# Minibinder designs against a Chloroflexota thioredoxin family protein

The target was a thioredoxin family protein from Chloroflexota.

Target sequence: MDTVQVVQIVGAPVACADGVKDVWRDIAGMAQTQLQRRFGSRVRVEYFDLFDPDCPSLPSEARLPVVFVNGHLFSSGGKISIPAIRKHLEIGASPSALSTP

Starting binder sequence: GEEEFETDADLQRFLLQILRALRRNPPSFVLRAAVRRLRRSRVSRARIREILEAYLRRAEEKGNRRMVRFIRRILRRLDAA

Modelled complex:
């Protein structure tokens, strides 16, 4: 059975004059749309902010935002790159990836 | 040095770092250090309160009781001084 790949994005909410804004939530939504268009149900994108009780544990040196792919740290801090995530998932989804060194 | 004062964004980054590290009940020295750092900030006391109250509301909406308790402890210490 094909393994569902899970992308977890932990955002950095920003308190503004009119409440808390989640800039990274919008980017996570774009990632979900684009990745599901490419991979269908074989990819699930989850977004957490720091206040979610089920937010994944973060490495002590990690800086928000954080991206995990299949439970492994993929990126920390800086800009979230949807193309980089897509390429990583394509390698993991390729049937021939296991036959290369 | 001391002109390395906290802007609003730097203050929020600091608070989020503290909150992400405190998934359990924080030791008292962590709380005192956080309050001390907030008191030295160039961001106004009123703005600091606004930020903390926004975070508190978000933590309440999420049902994150540990963060609610921690943020309330910070607010109480800021008010006590």
């Amino acid at each position: 059975m094909d393994t569902v790949q899970v992308v977890q994005i932990v955002g950095a909410p920003v308190a503004c004059a009119d409440g808390v804004k989640d800039v990274w939530r919008d980017i996570a939504g774009m990632a979900q749309t684009q990745l599901q268009r490419r991979f269908g149900s074989r990819v699930r994108v989850e977004y957490f902010d720091l206040f979610d009780p089920d937010c994944p544990s973060l490495p002590s040196e990690a800086r928000l935002p954080v991206v995990f792919v299949n439970g492994h740290l993929f990126s920390s801090g800086g800009k979230i790159s949807i193309p980089a995530i897509r390429k990583h998932l394509e390698i993991g989804a390729s049937p021939s990836a296991l036959s290369t060194p | 040095g001391e002109e390395e004062f906290e802007t609003d964004a730097d203050l929020q980054r600091f608070l989020l770092q503290i909150l992400r590290a405190l998934r359990r009940n924080p030791p008292s020295f962590v709380l005192r250090a956080a309050v001390r750092r907030l008191r030295r900030s160039r961001v106004s006391r009123a703005r600091i309160r606004e930020i903390l109250e926004a975070y508190l509301r978000r933590a309440e909406e999420k049902g994150n009781r540990r963060m609610v308790r921690f943020i309330r402890r910070i607010l109480r210490r800021l008010d006590a001084a």

Every structure and binding outcome described here was computed rather than measured.

## 1. Binder positions 16 and 20

Changing leucine 16 to tryptophan and arginine 20 to tyrosine improved predicted binding. Both sat in the binder's first helix. Leu16 had touched the target's Ala12, Pro13 and Leu50, whereas Trp16 reached Ala12, Val14, Trp24, Leu50 and Leu64. Tyr20 stayed against the target's Leu50 and Leu58, trading arginine's backbone hydrogen bonds for one to Leu58. Fuller coverage of this hydrophobic patch probably helped, though neither change was tested alone. This variant became the template, the best design so far and the base for further changes.

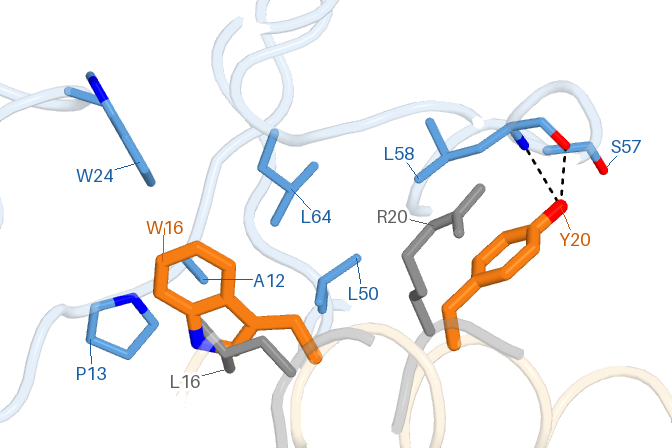
Leucine 16 to tryptophan and arginine 20 to tyrosine near the target's Trp24, Leu50, Leu58 and Leu64, with old side chains gray, new ones orange and target residues blue. These views use one predicted model apiece and draw its polar contacts as dashes; the text goes by what most predictions agree on, which may be fewer bonds.

## 2. Binder positions 19 and 62

For predicted binding, changing leucine 19 to isoleucine and lysine 62 to aspartate was highly detrimental. Ile19 kept contact with the target's Phe51 and added Leu50. Lys62, in the third helix, had lain against Phe51 and formed salt bridges with the target's Asp49 and Asp52. Aspartate lost these and put a negative charge beside Asp52, making it the likelier cause.

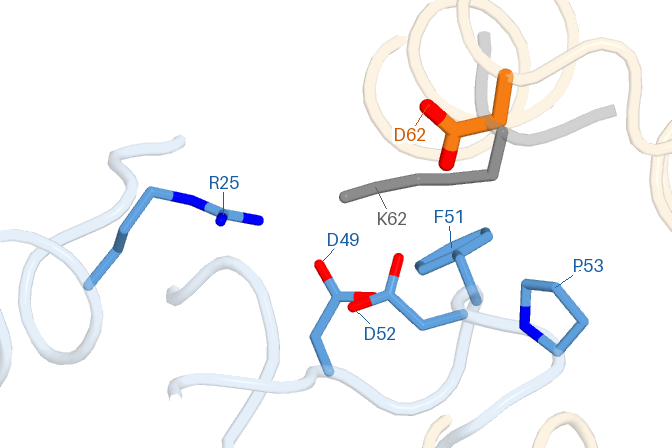
Lysine 62 to aspartate, with the target's Asp49, Phe51 and Asp52.

## 3. Binder positions 8, 59 and 71

With aspartate 8 changed to phenylalanine, alanine 59 to isoleucine and isoleucine 71 to valine, the binder was predicted to bind far less strongly. Phe8 only grazed the target's Cys16 and Ala17. Ile59 pressed against the target's Phe51, while Val71 lost a faint contact with it. Elsewhere, the binder's Arg47 lost its hydrogen bond to the target's Ala15 backbone, and Arg58 its salt bridge to Asp49. These shifts did not clearly explain so large a drop.

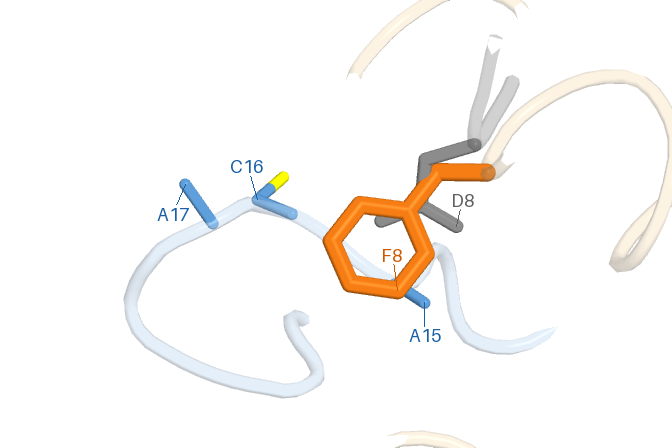
Aspartate 8 to phenylalanine, with the target's Ala15, Cys16 and Ala17.

## 4. Binder positions 58 and 62

The variant changing arginine 58 to tyrosine and lysine 62 to arginine underperformed the template in predicted binding. Tyr58 kept contact with the target's Pro13 and Phe51, but replaced the salt bridges to Asp22 and Asp49 with hydrogen bonds. Arg62 paired with the target's Asp22, abandoning Asp49, Asp52 and Phe51. The acidic patch seemed better served by the original pair of positive side chains.

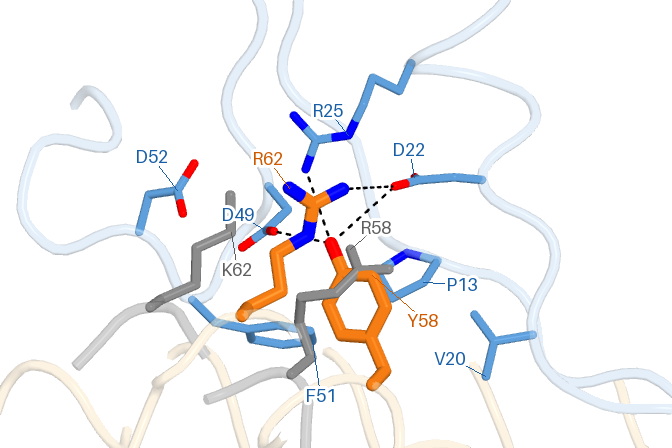
Arginine 58 to tyrosine and lysine 62 to arginine, with the target's Asp22, Asp49, Phe51 and Asp52.

## 5. Binder position 62

When lysine 62 alone was changed to isoleucine, predicted binding went down. Isoleucine still touched the target's Phe51 but could not form salt bridges with Asp49 or Asp52, and the binder's Arg58 also lost its bridge to Asp22. Hydrophobic contact apparently could not replace lysine's charge, even though the change removed a possible repulsion from the target's Arg25.

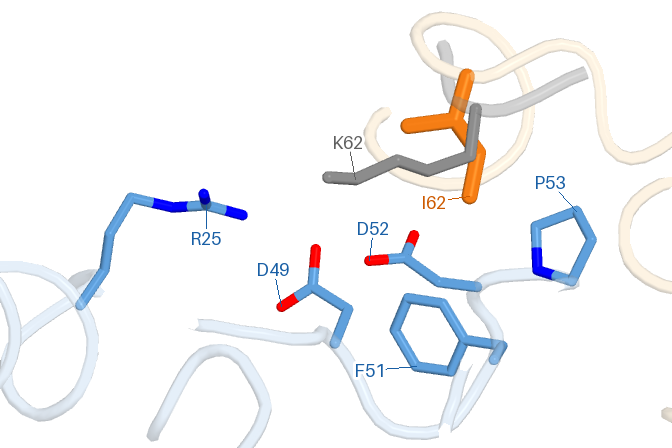
Lysine 62 to isoleucine, with the target's Arg25, Asp49, Phe51 and Asp52.

## 6. Binder positions 47, 58 and 59

Changing arginine 47 to methionine, arginine 58 to lysine and alanine 59 to valine made predicted binding deteriorate sharply. The complex could not be modelled reliably, so the new contacts were unknown. Methionine could not supply Arg47's hydrogen bond to the target's Ala15 backbone. Lysine kept the charge but lacked the broad guanidinium group that had paired with the target's Asp22 and Asp49, and valine added bulk near Phe51. Any of these could have contributed.

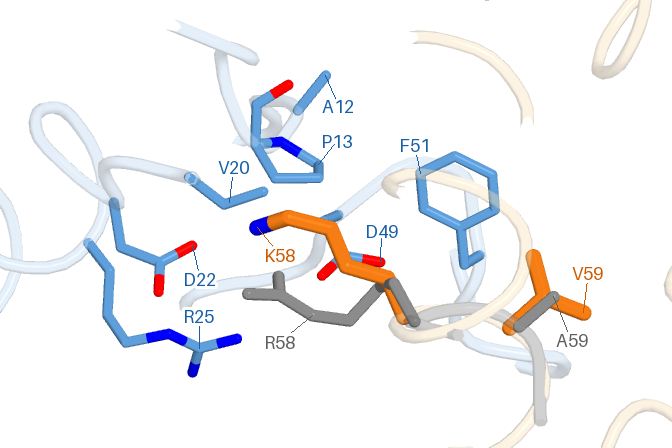
Arginine 58 to lysine and alanine 59 to valine, laid onto the template's pose near the target's Asp22, Asp49 and Phe51.

## 7. Binder positions 23, 55 and 62

As far as predicted binding went, changing arginine 23 to methionine, tyrosine 55 to arginine and lysine 62 to histidine was very harmful. No dependable binding arrangement emerged. In the template, Arg23 had hydrogen-bonded to the backbone of the target's Asp52 and Pro53, Tyr55 had rested on Phe51, and Lys62 had paired with the nearby aspartates. Each replacement removed the relevant chemistry: a hydrogen-bond donor, an aromatic ring and a reliable positive charge.

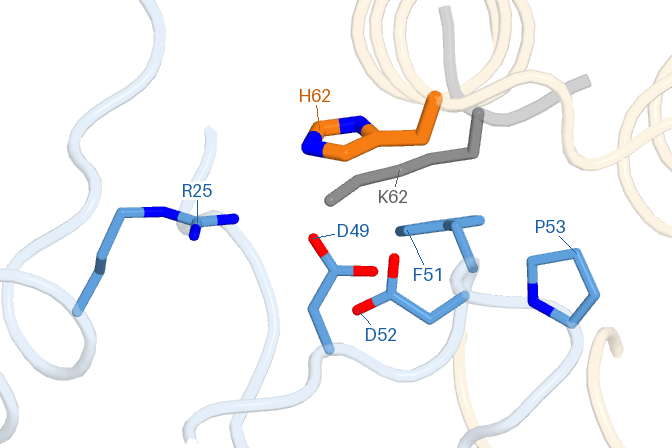
Lysine 62 to histidine, laid onto the template's pose near the target's Asp49, Phe51 and Asp52.

## 8. Binder positions 16 and 71

A binder with tryptophan 16 changed to glutamine and isoleucine 71 to leucine was expected to bind less strongly. Gln16 kept the target's Ala12 and Leu64 and gained a hydrogen bond to the Pro13 backbone, but lost Val14, Trp24 and Leu50. Leu71, in the fourth helix, brushed the target's Phe51 much as isoleucine had. A polar side chain in the hydrophobic patch was the more plausible cause.

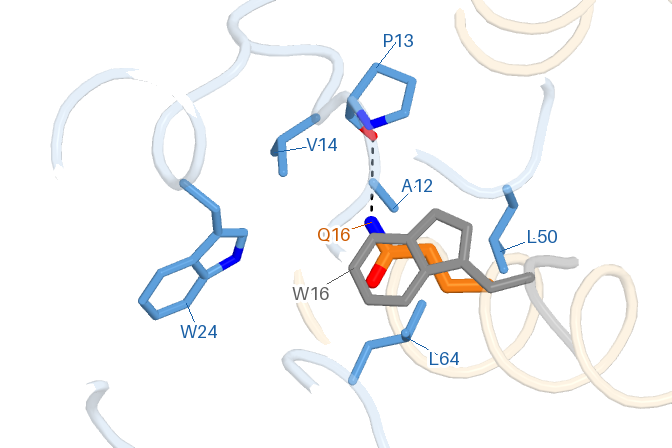
Tryptophan 16 to glutamine, with the target's Ala12, Pro13, Trp24, Leu50 and Leu64.

## 9. Binder positions 12 and 47

Changing glutamine 12 and arginine 47 both to tryptophan left the variant far behind the template in predicted binding. Its placement on the target was uncertain. The original residues, from the first and third helices, had both hydrogen-bonded to the backbone of the target's Ala15. Bulky, rigid rings probably could not reproduce those bonds and may have crowded that strand.

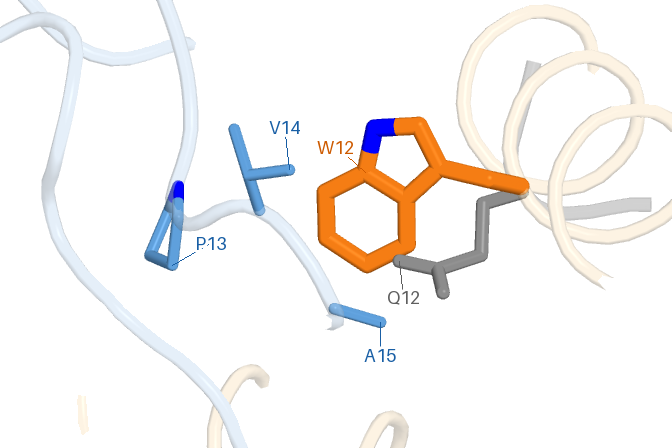
Glutamine 12 to tryptophan, with the target's Pro13, Val14 and Ala15.

## 10. Binder positions 12, 51 and 64

On changing glutamine 12 to valine, isoleucine 51 to leucine and asparagine 64 to aspartate, predicted binding fell steeply. The modelled complex was too uncertain to show new contacts. Valine could not make Gln12's hydrogen bond to the target's Ala15, and leucine reshaped a side chain lying against that same residue. Asn64, in a binder loop, had bonded to the target's Phe51 backbone. Aspartate lacked its amide donor and would bring negative charge near the target's Asp52.

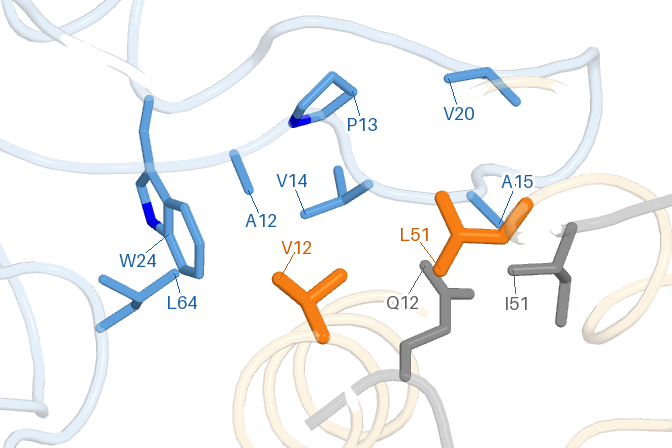
Glutamine 12 to valine and isoleucine 51 to leucine, with the target's Pro13, Val14, Ala15 and Val20.

## 11. Binder positions 64 and 71

After asparagine 64 was changed to serine and isoleucine 71 to valine, predicted binding deteriorated. Ser64 lost both the hydrogen bond to the target's Phe51 backbone and the contact with Pro53, probably because it was too short. Val71 no longer reached Phe51 consistently. Asparagine's interactions looked like the larger loss, though the two changes were not separated.

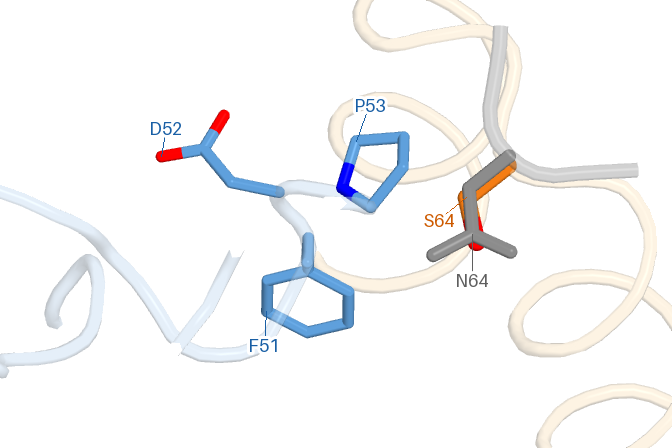
Asparagine 64 to serine, with the target's Phe51, Asp52 and Pro53.

## 12. Binder positions 47 and 55

In terms of predicted binding, changing arginine 47 to asparagine and tyrosine 55 to histidine was strongly detrimental. The variant found no convincing position on the target. Asparagine may have been too short to reach the target's Ala15 backbone, while histidine offered Phe51 a smaller, more polar ring than tyrosine had.

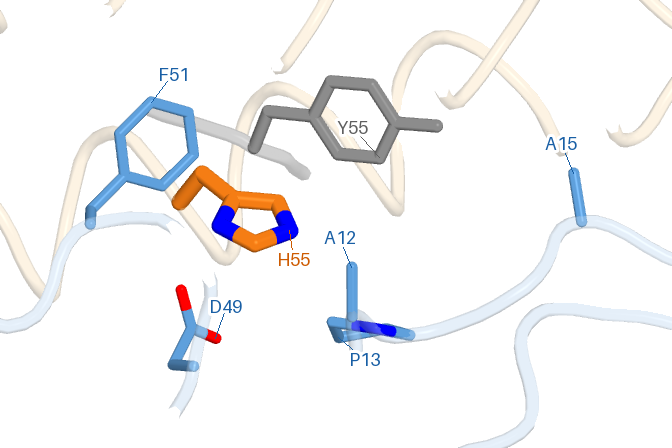
Tyrosine 55 to histidine, with the target's Pro13, Ala15 and Phe51.

## 13. Binder positions 20 and 51

With tyrosine 20 changed to histidine and isoleucine 51 to lysine, the binder was predicted to bind about as strongly as the template. His20 still touched the target's Leu58 but lost the hydrogen bond to it, along with the Leu50 and Ser57 contacts. Lys51 lay against the target's Ala15 and bonded to its backbone, while the binder's Arg47 stopped doing so. One donor may have stood in for another. The template was kept.

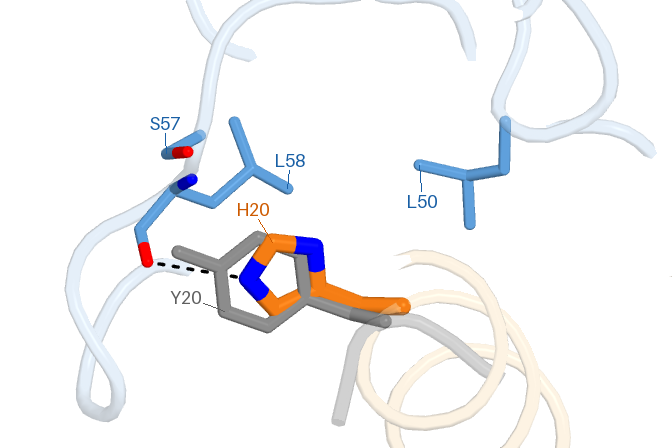
Tyrosine 20 to histidine, with the target's Leu50, Ser57 and Leu58.

## 14. Binder positions 55 and 71

The variant changing tyrosine 55 to isoleucine and isoleucine 71 to glycine fell far short of the template in predicted binding. It yielded no trustworthy complex. Isoleucine removed the aromatic ring that had met the target's Phe51. Position 71 had made little target contact, but glycine there could have destabilized the binder's fourth helix.

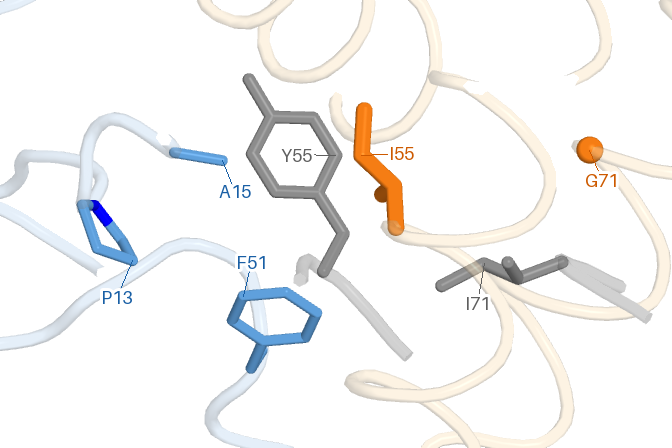
Tyrosine 55 to isoleucine and isoleucine 71 to glycine, with the target's Pro13, Ala15 and Phe51.

## 15. Binder position 50

When glutamate 50 was changed to tyrosine, predicted binding went up. Glutamate, in the third helix, had made no consistent target contact, whereas tyrosine lightly touched the target's Ala15, Gly19 and Val20. The binder's Ala59 also settled against the target's Phe51, although Lys62 lost its bridge to Asp49. The new contacts were modest, so removing a negative charge near an acidic surface may also have helped. This variant became the template.

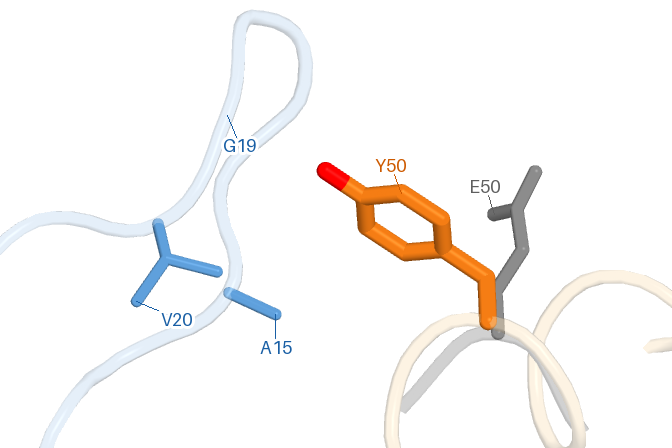
Glutamate 50 to tyrosine, with the target's Ala15, Gly19 and Val20.

## 16. Binder positions 16, 20 and 55

Changing tryptophan 16 to phenylalanine, tyrosine 20 to isoleucine and tyrosine 55 to phenylalanine improved predicted binding. Phe16 kept the target's Ala12, Trp24 and Leu64 but gave up Val14 and Leu50. Ile20 lost the hydrogen bond to the target's Leu58 and nestled among Leu50, Leu58 and Leu64. Phe55 retained the target's Pro13 and Phe51, suggesting that the hydroxyl was dispensable. The binder's Leu19 and Arg23 also gained contact with Leu50. Together, the nonpolar side chains seemed to fit the hydrophobic surface better, and all three were carried into the template.

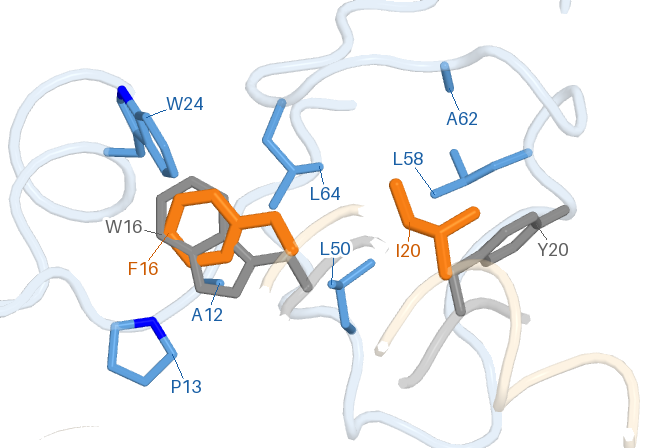
Tryptophan 16 to phenylalanine and tyrosine 20 to isoleucine, with the target's Trp24, Leu50, Leu58 and Leu64.

## 17. Binder positions 47, 58 and 59

For predicted binding, changing arginine 47 to alanine, arginine 58 to glutamine and alanine 59 to glutamine was severely detrimental. No reliable complex was obtained. Alanine could not replace Arg47's hydrogen bonds to the backbone of the target's Ala15 and Cys16, nor could Gln58 form salt bridges with Asp22 and Asp49. Gln59 may also have crowded the target's Phe51.

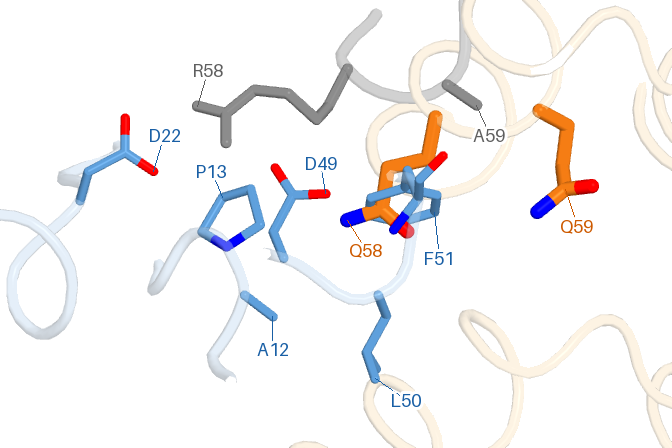
Arginine 58 and alanine 59 to glutamine, laid onto the template's pose near the target's Asp22, Asp49 and Phe51.

## 18. Binder positions 19, 20 and 24

With leucine 19 changed to glutamate, isoleucine 20 to valine and arginine 24 to glycine, the binder was expected to bind far less strongly. Its position on the target was unresolved. Glutamate put a charge where leucine had met the target's Leu50 and Phe51, and valine shortened the side chain among the target's leucines. Glycine removed the arginine that had bonded to the target's Leu58 backbone, and may have weakened the first helix.

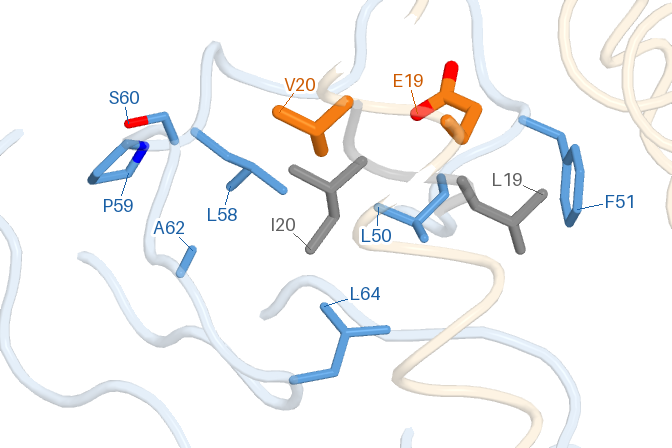
Isoleucine 20 to valine and leucine 19 to glutamate, laid onto the template's pose near the target's Leu50, Phe51, Leu58 and Leu64.

## The best design and what the predictions favored

Variant 16 was the best design, with a confidently modelled interface and far better predicted binding than the start. It differed from the starting binder at Phe16, Ile20, Tyr50 and Phe55.

Final binder sequence: GEEEFETDADLQRFLFQILIALRRNPPSFVLRAAVRRLRRSRVSRARIRYILEAFLRRAEEKGNRRMVRFIRRILRRLDAA

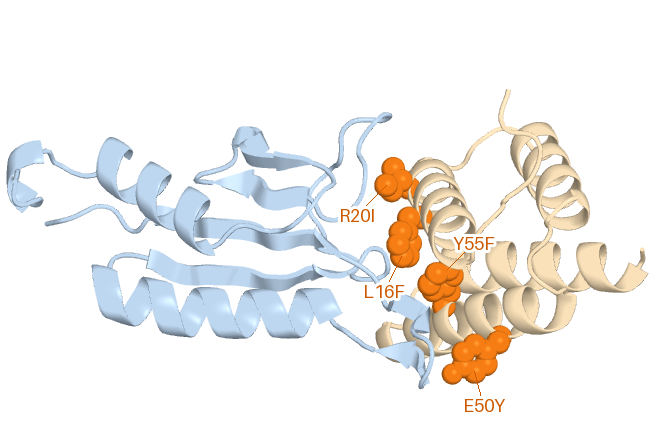
The final complex, with the target pale blue, the binder pale orange and side chains that differ from the start as orange spheres.

The predictions favored hydrophobic side chains at the center of the interface. An aromatic ring at binder position 16 suited the target's Ala12, Trp24 and Leu64, and isoleucine at 20 suited its leucine cluster, although position 20 also accommodated tyrosine or histidine. The binder's Leu19, Phe55, Ala59 and Met67 surrounded the target's Phe51, while Tyr50 reached its Val20.

Around this center, they favored positive charge and hydrogen-bond donors. The binder's Arg58 paired with the target's Asp22 and Asp49, and Lys62 with Asp52. The binder's Gln12 and Arg47 bonded to the target backbone around Ala15, Arg23 and Arg24 to the loop from Leu50 to Leu58, and Asn64 to Phe51.

The predictions argued against replacing Lys62 with a neutral or acidic residue. Less certainly, because these changes came in combinations, they also argued against polar residues at binder positions 16 and 19, losing the six-membered ring at 55, replacing Arg58, removing or shortening the donors at 12, 47 and 64, and placing glycine in the helices.